# Reading a nanobody interface on a histidine triad domain protein

The surface covered by this nanobody is made of two helical stretches, the edge of a strand and the loops around them, with hydrophobic and charged side chains lying close together. It belongs to a histidine triad domain protein from Lachnospiraceae, and the target shown may be just one domain of that protein. All structures and binding effects here are computed estimates that have not been checked by experiment.

Target: MRCMYCEEGGPDLIRIRKVKRHTLYLHRDQTYPGRCILAAEQHIKKLTDLTAEEYTQLCREMYTAAVILNRLFSPDKINYAILGDCSEHLHIHIVPKYKEKKNWGYLFEMNEEHPVLLENEAYEAVRQRIIKELEREEAAL

Starting nanobody (VHH): QVQLVESGGGLVQAGGSLRLSCAASGSNISLNSVGWYRQAPGKQRELVAAIVGRVLTIYADSVKGRFTLSRDNAKNTVYLQMNSLKPEDTAVYYCNVSLSSEYWGQGTQVTVSS

A model of the two together, with the target as the first chain:
């Protein structure tokens, strides 16, 4: 089976760019506005296959994405999930949650029956705002 | 059923101002992405301004600094304040809730004369 993350994501994902080593994707299902996935640069199947240094780097990039999403979307909380039952390539679901929106207090729905989908120009506008924030973080180093 | 009523368009001289309104029913705008698109004759509809999710405000480059998007949750109404209008702003302006390709109102005509 081909790995969609090795091939730059699947049909439900819009590639944003690498944070540093790992790739950030915007999820097309925007039931949770700002929903993203951070995918490991290498085809690594288990979190425990990482060295401590590699894990620390992944965590720093997850943190950078979280800072950007908090700034842009002002969610009440962000949920983070490392799963991989179906797609083994190590990835982190990064899901902003809002008290007035679906599933506050419960786990986010990974496969919405009726997902909130945006018009293509809106997706691109969101993607570009995230890219701009990533460039800002990169310049501050 | 979601209903959107755009108003506030008209004829204005270049440099002038207009304020567009979009009154929504059947949807709570405080819980949705909201925005304005426009379509000039012979051109594709383009995004003008939007609030994505709770607070992320986006403007087309051509309108930054001149247009301001806002909403009044008590009136369930979104506004587009258009200042320093130019002839190239001439278009039919459409309100959109959820920023979906499926839900378009009738629009309001804005005509900017030189």
């Amino acid at each position: 089976m081909r790995c969609m993350y090795c091939e730059e994501g699947g049909p439900d994902l819009i590639r944003i760019r690498k944070v540093k080593r790992h790739t950030l994707y915007l999820h097309r299902d925007q039931t949770y506005p700002g929903r993203c996935i951070l995918a490991a640069e290498q085809h690594i199947k288990k979190l425990t296959d990482l060295t401590a240094e590699e894990y620390t780097q992944l965590c720093r990039e997850m943190y950078t994405a979280a800072v950007i999403l908090n700034r842009l979307f002002s969610p009440d909380k962000i949920n983070y999930a490392i799963l991989g039952d179906c797609s083994e390539h190590l990835h982190i679901h990064i899901v902003p949650k809002y008290k007035e929106k679906k599933n506050w207090g419960y786990l986010f729905e990974m496969n919405e029956e009726h997902p909130v989908l945006l018009e293509n120009e809106a997706y691109e506008a969101v993607r570009q705002r995230i890219i701009k924030e990533l460039e800002r973080e990169e310049a501050a180093l | 059923q979601v209903q959107l009523v755009e108003s506030g368009g008209g004829l204005v001289q270049a440099g002038g101002s207009l304020r567009l309104s979009c009154a929504a029913s059947g949807s709570n705008i405080s819980l949705n992405s909201v925005g304005w698109y426009r379509q000039a004759p012979g051109k594709q509809r383009e995004l003008v301004a939007a609030i994505v999710g709770r607070v992320l405000t986006i403007y087309a480059d051509s309108v930054k600094g001149r247009f301001t998007l806002s909403r009044d949750n008590a009136k369930n109404t979104v506004y587009l304040q258009m200042n320093s209008l130019k002839p190239e702003d001439t278009a039919v302006y459409y309100c959109n809730v959820s920023l979906s390709s499926e839900y378009w109102g009738q629009g309001t005509q804005v005509t900017v004369s030189s």

Residues are numbered sequentially along each chain, without an antibody numbering scheme. The binder meets the target through its variable loops, CDR1, CDR2 and CDR3, and part of its framework. Every mutation is in the binder, and each mutant is compared with the parent, the best design so far.

## 1. T57→G and L99→V

When you put T57→G and L99→V into the binder, predicted affinity falls. In CDR2, glycine keeps the backbone hydrogen bond that T57 makes to target R129. In CDR3, L99 lies against target A122 and shares a backbone hydrogen bond with target E119, whereas valine only grazes target V116. Either mutation could be responsible, and the starting design remains the parent.

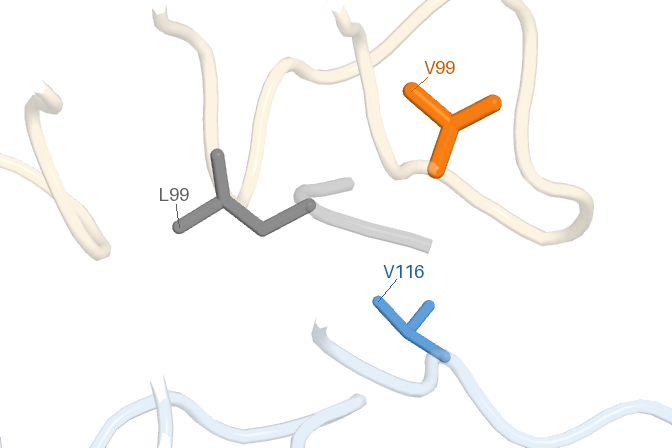
L99→V near target V116, with the old binder laid onto the new pose; close-ups show the old side chain in gray, the new one in orange and target residues in blue. Dashes in these pictures mark polar contacts in a single prediction; a bond that most other predictions lack is treated as absent in the text.

## 2. R54→K and S100→T

For R54→K with S100→T, the prediction is a decline from the parent. R54 in CDR2 forms salt bridges with target D76 and E100, hydrogen-bonds to the backbone of target S74 and rests on target Y98. Lysine keeps the charge but only the Y98 contact. CDR3 position 100 touches the target lightly either way. The loss of arginine's branched hydrogen-bonding group is the likelier cause, though this pair cannot isolate it.

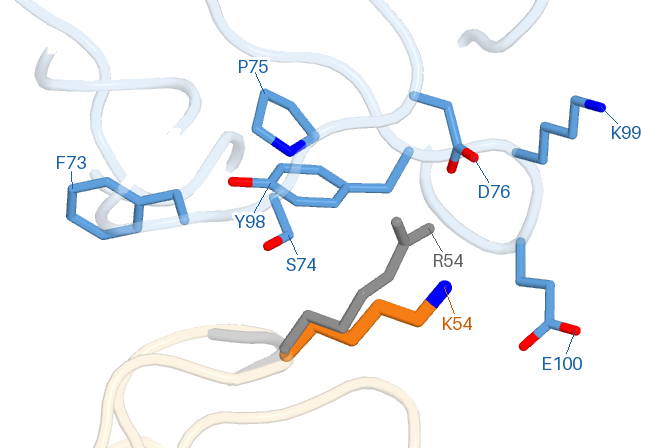
R54→K with target S74, D76, Y98 and E100.

## 3. N32→I

If N32→I is tested, it is expected to come out behind the parent. Asparagine and isoleucine at this CDR1 position both just brush target K101, so the contacts do not explain the decline.

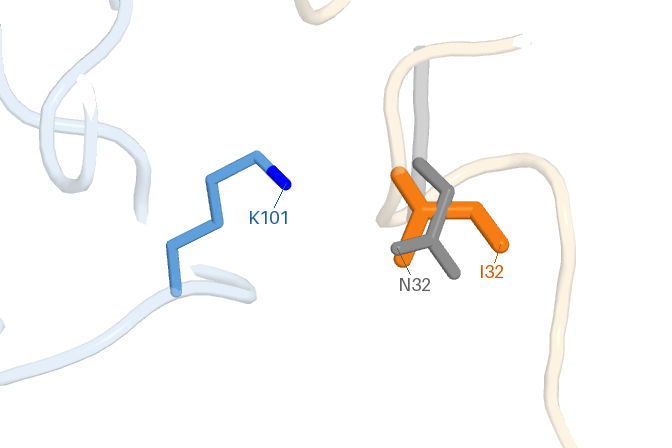
N32→I beside target K101.

## 4. V55→G

As a result of V55→G, much of the predicted affinity is lost. V55 in CDR2 sits against target F73, and the glycine mutant cannot be placed reliably on the target. Removing the side chain altogether may leave this part of the loop unsupported or too flexible.

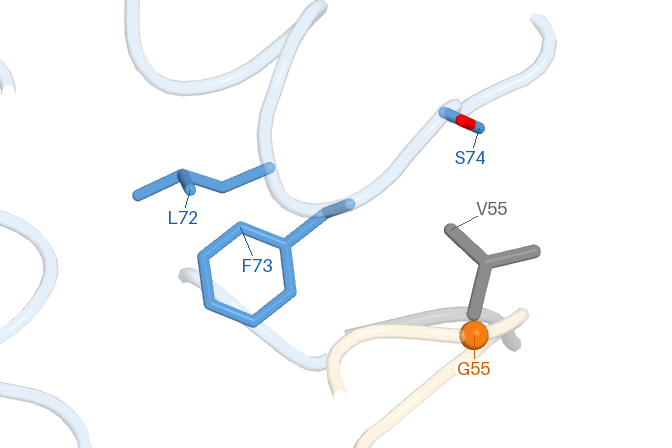
V55→G with target L72, F73 and S74.

## 5. L56→F and S100→F

With L56→F and S100→F in the binder, modeled affinity drops sharply. L56 in CDR2 nestles among target L72, F73 and R129, while S100 in CDR3 skims target L117. The mutant has no dependable binding pose. An aromatic ring may be too bulky for the leucine's site, but the second phenylalanine could also be at fault.

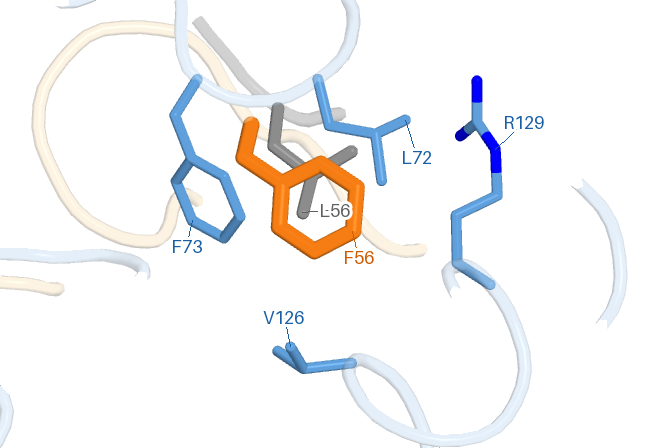
L56→F among target L72, F73, V126 and R129.

## 6. L99→G

The prediction for L99→G is about level with the parent, which stays in place. The CDR3 contact with target A122 and the backbone hydrogen bond to target E119 give way to light touches on target P115, V116 and L117. Those original contacts therefore seem dispensable. The decline in mutant 1 more likely comes from T57→G or from something particular to valine.

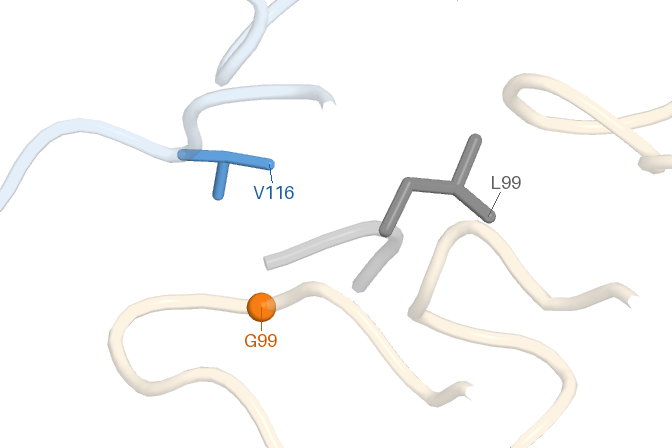
L99→G near target V116, with the old binder laid onto the new pose.

## 7. N32→S and V55→S

A mutant carrying N32→S and V55→S is expected to come out ahead of the parent. S32 in CDR1 has no consistent contact with the target. In CDR2, S55 trades valine's contact with target F73 for a hydrogen bond to target S74. Unlike glycine, serine keeps a side chain here, and its hydroxyl has a partner. That is a plausible source of the gain, although neither mutation is tried alone. Both carry forward in the new parent.

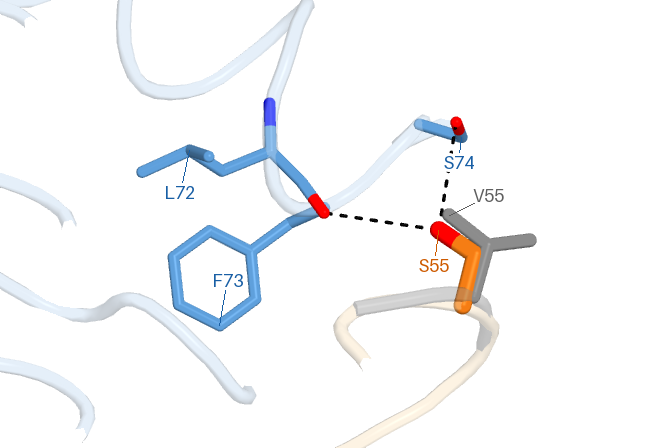
V55→S with target L72, F73 and S74.

## 8. I58→T and S100→G

I58→T together with S100→G costs a large share of the predicted affinity. I58 in CDR2 covers target A125 and V126, but the smaller, more polar threonine reaches only A125. CDR3 position 100 keeps its faint contacts with target H114, P115 and V116. A new salt bridge from framework R45 to target E119 does not compensate. Poorer hydrophobic coverage of the helix may be the cause, though a looser CDR3 could contribute.

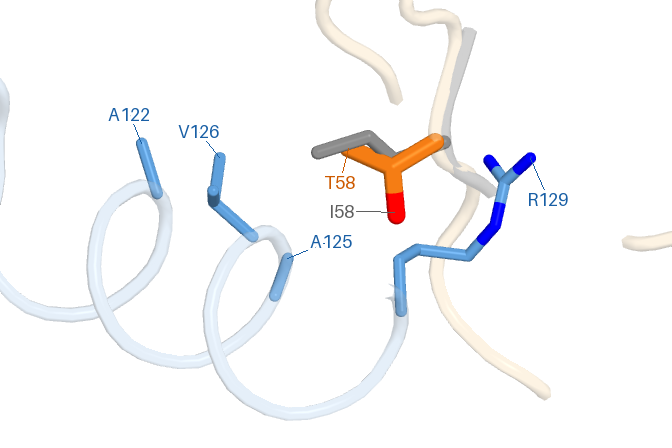
I58→T with target A122, A125, V126 and R129.

## 9. L56→R

When you put L56→R into the binder, predicted affinity falls steeply. In this parent, L56 fits against target L72, F73 and V126, and with arginine no convincing complex emerges. A long, charged side chain probably suits this hydrophobic patch poorly, especially with the positive target R129 nearby.

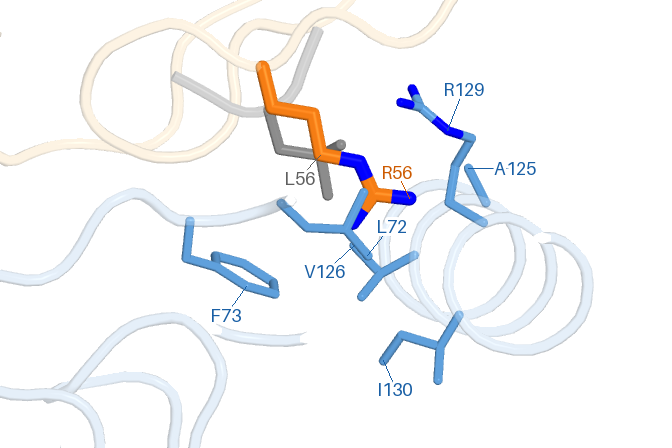
L56→R with target L72, F73, V126 and R129, the mutant laid onto the earlier design's pose.

## 10. G53→P

The computed result for G53→P is a large decline from the parent. G53 in CDR2 makes only glancing contact with target P33, yet the proline mutant has no well-defined pose. Glycine can adopt backbone angles that proline cannot, so the mutation may distort the loop that presents binder R54, S55 and L56.

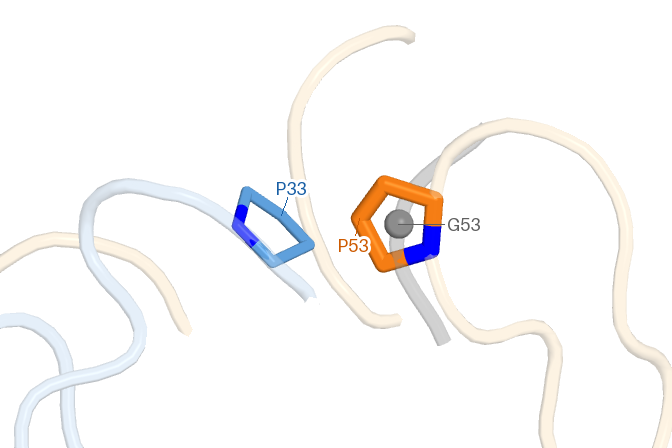
G53→P near target P33, the mutant laid onto the earlier design's pose.

## 11. G53→Y

If G53→Y is tested, it is expected to finish far behind the parent. A large ring replaces the glycine next to target P33, and again the binder's placement is uncertain. Taken with proline, this suggests that the position needs glycine's small size, its backbone freedom or both.

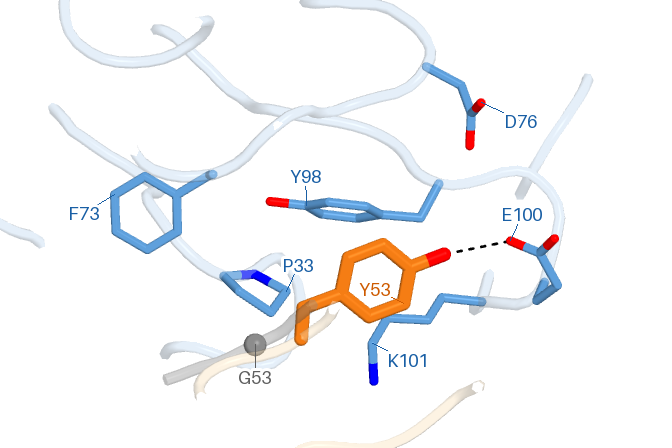
G53→Y with target P33, F73, D76 and Y98.

## 12. R54→M

As a result of R54→M, predicted affinity is greatly reduced. Methionine still rests on target Y98 and also reaches target K101, while binder L31 gains a backbone hydrogen bond to K101. However, the salt bridge to target D76 and the hydrogen bond to the backbone of target S74 disappear. Lysine loses these too, which suggests that neither length nor charge alone can stand in for arginine's guanidinium group.

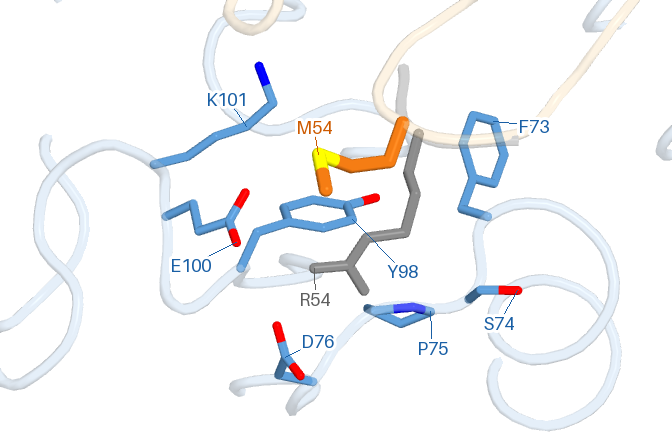
R54→M with target S74, D76, Y98 and K101.

## 13. E102→S

With E102→S in the binder, predicted affinity rises sharply. E102 in CDR3 holds a negative charge close to target E119, whereas serine hydrogen-bonds to that glutamate. The framework contacts shift too: R45 forms salt bridges with target E119 and E121, and Y37 settles against E121. Hydrogen bonds are lost between the binder's L47 backbone and target E121, and between binder S98 and the backbone of target L117.

Relieving the repulsion probably lets the binder engage this acidic patch more fully. E102→S joins N32→S and V55→S in the new parent.

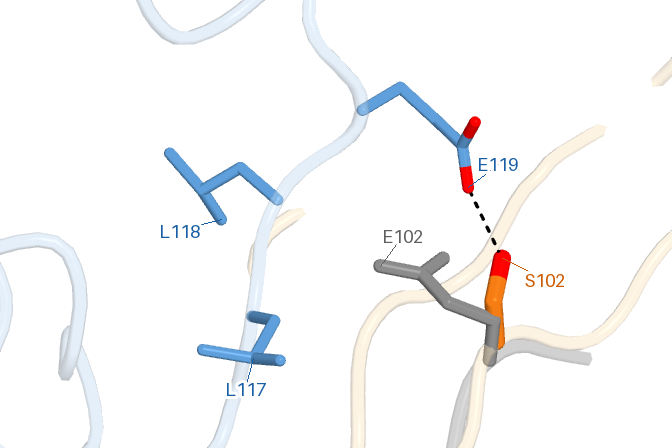
E102→S with target L117, L118 and E119.

## 14. S98→R

For S98→R, the prediction is a steep decline from the parent. S98 in CDR3 lightly borders target V116 through E119. Arginine lies along target L118 and E119, forms a salt bridge with E119 and hydrogen-bonds to the backbone of target L117. Binder R54 and I58 add contacts too, but both R45 salt bridges and the Y37 contact with target E121 vanish. The larger side chain seems to win local contacts by disturbing the wider fit.

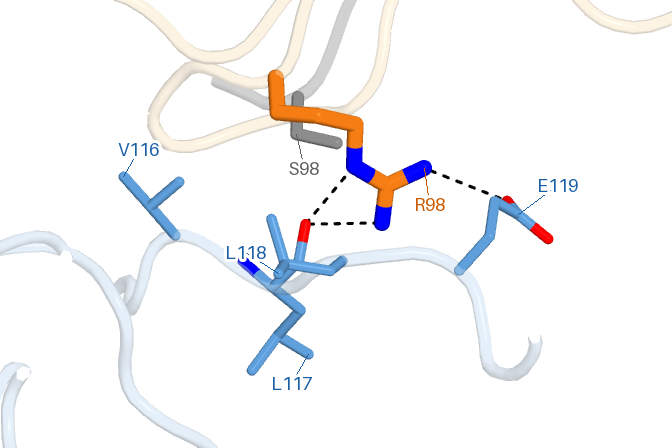
S98→R with target V116, L117, L118 and E119.

## 15. S98→F

The S98→F mutant is expected to come out far behind the parent. Phenylalanine presses against target L117, L118 and E119. Binder V52 gains contact with L118, and binder L99 gains a backbone hydrogen bond with L117, while binder L56 loses touch with target R129. These changes do not clearly explain so large a drop. Since arginine also fares badly, bulk at position 98 may shift how the binder sits.

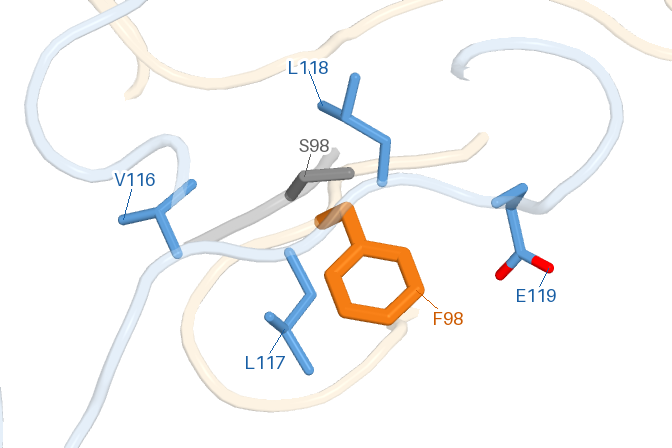
S98→F with target V116, L117, L118 and E119.

## 16. S33→R

As a result of S33→R, a great deal of modeled affinity is lost. S33 in CDR1 only grazes target L118, and the arginine mutant finds no reliable docked position. Although the acidic target E119 is nearby, there may be too little room for such a long side chain.

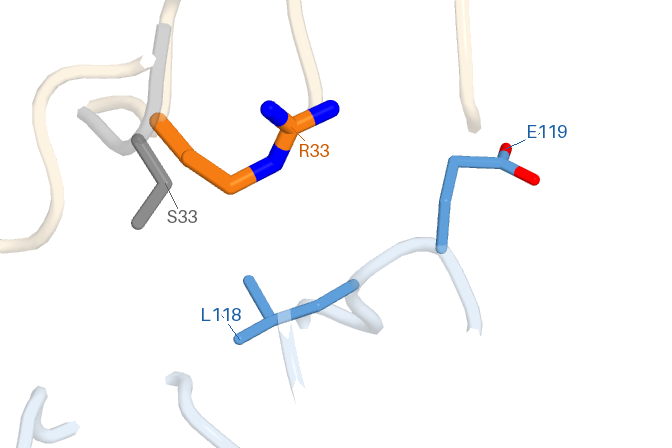
S33→R near target L118 and E119.

## 17. L56→R

When you put L56→R into the current parent, which now carries S102, predicted affinity falls steeply. Leucine here contacts target L72, F73, V126 and R129, and the arginine mutant cannot be positioned with confidence. As in mutant 9, the likely problem is charge and bulk in a hydrophobic site, which the gain in CDR3 does not rescue.

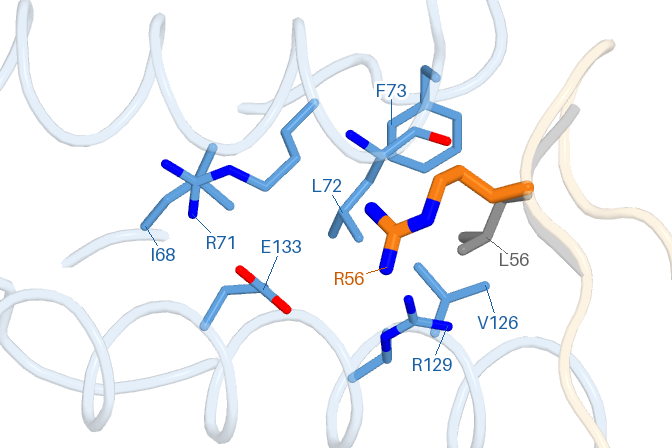
L56→R with target L72, F73, V126 and R129, the mutant laid onto the earlier design's pose.

## What this target wants from a binder

The best design is mutant 13, carrying N32→S, V55→S and E102→S. Its interface is modeled with confidence, and it is predicted to bind far better than the starting nanobody.

Final nanobody: QVQLVESGGGLVQAGGSLRLSCAASGSNISLSSVGWYRQAPGKQRELVAAIVGRSLTIYADSVKGRFTLSRDNAKNTVYLQMNSLKPEDTAVYYCNVSLSSSYWGQGTQVTVSS

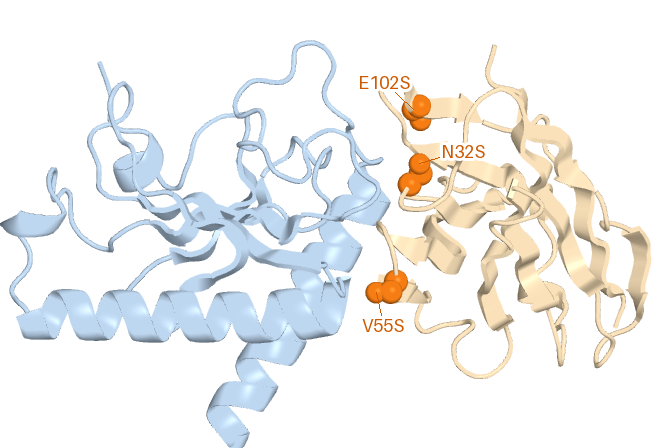
The final complex, with the target in pale blue, the binder in pale orange and side chains that differ from the start as orange spheres.

CDR2 carries much of the interface. The predictions favor glycine at 53 and arginine at 54, which joins target S74, D76 and Y98. They favor aliphatic side chains at 56 and 58, with leucine against target L72, F73, V126 and R129 and isoleucine over A125 and V126. Serine suits position 55, where it hydrogen-bonds to target S74 and the F73 backbone. The evidence for S55 and I58 comes from paired mutations.

At the acidic patch of target E119 and E121, the predictions favor a small, neutral hydrogen-bond donor at binder position 102, supported by framework Y37, R45, L47 and W104. They also favor keeping serine at binder positions 33 and 98, while position 99 tolerates glycine.

The modeled results argue against a negative charge facing target E119, arginine at binder position 56, glycine at 55 and bulky side chains at 33, 53 or 98, even where the added bulk makes new contacts.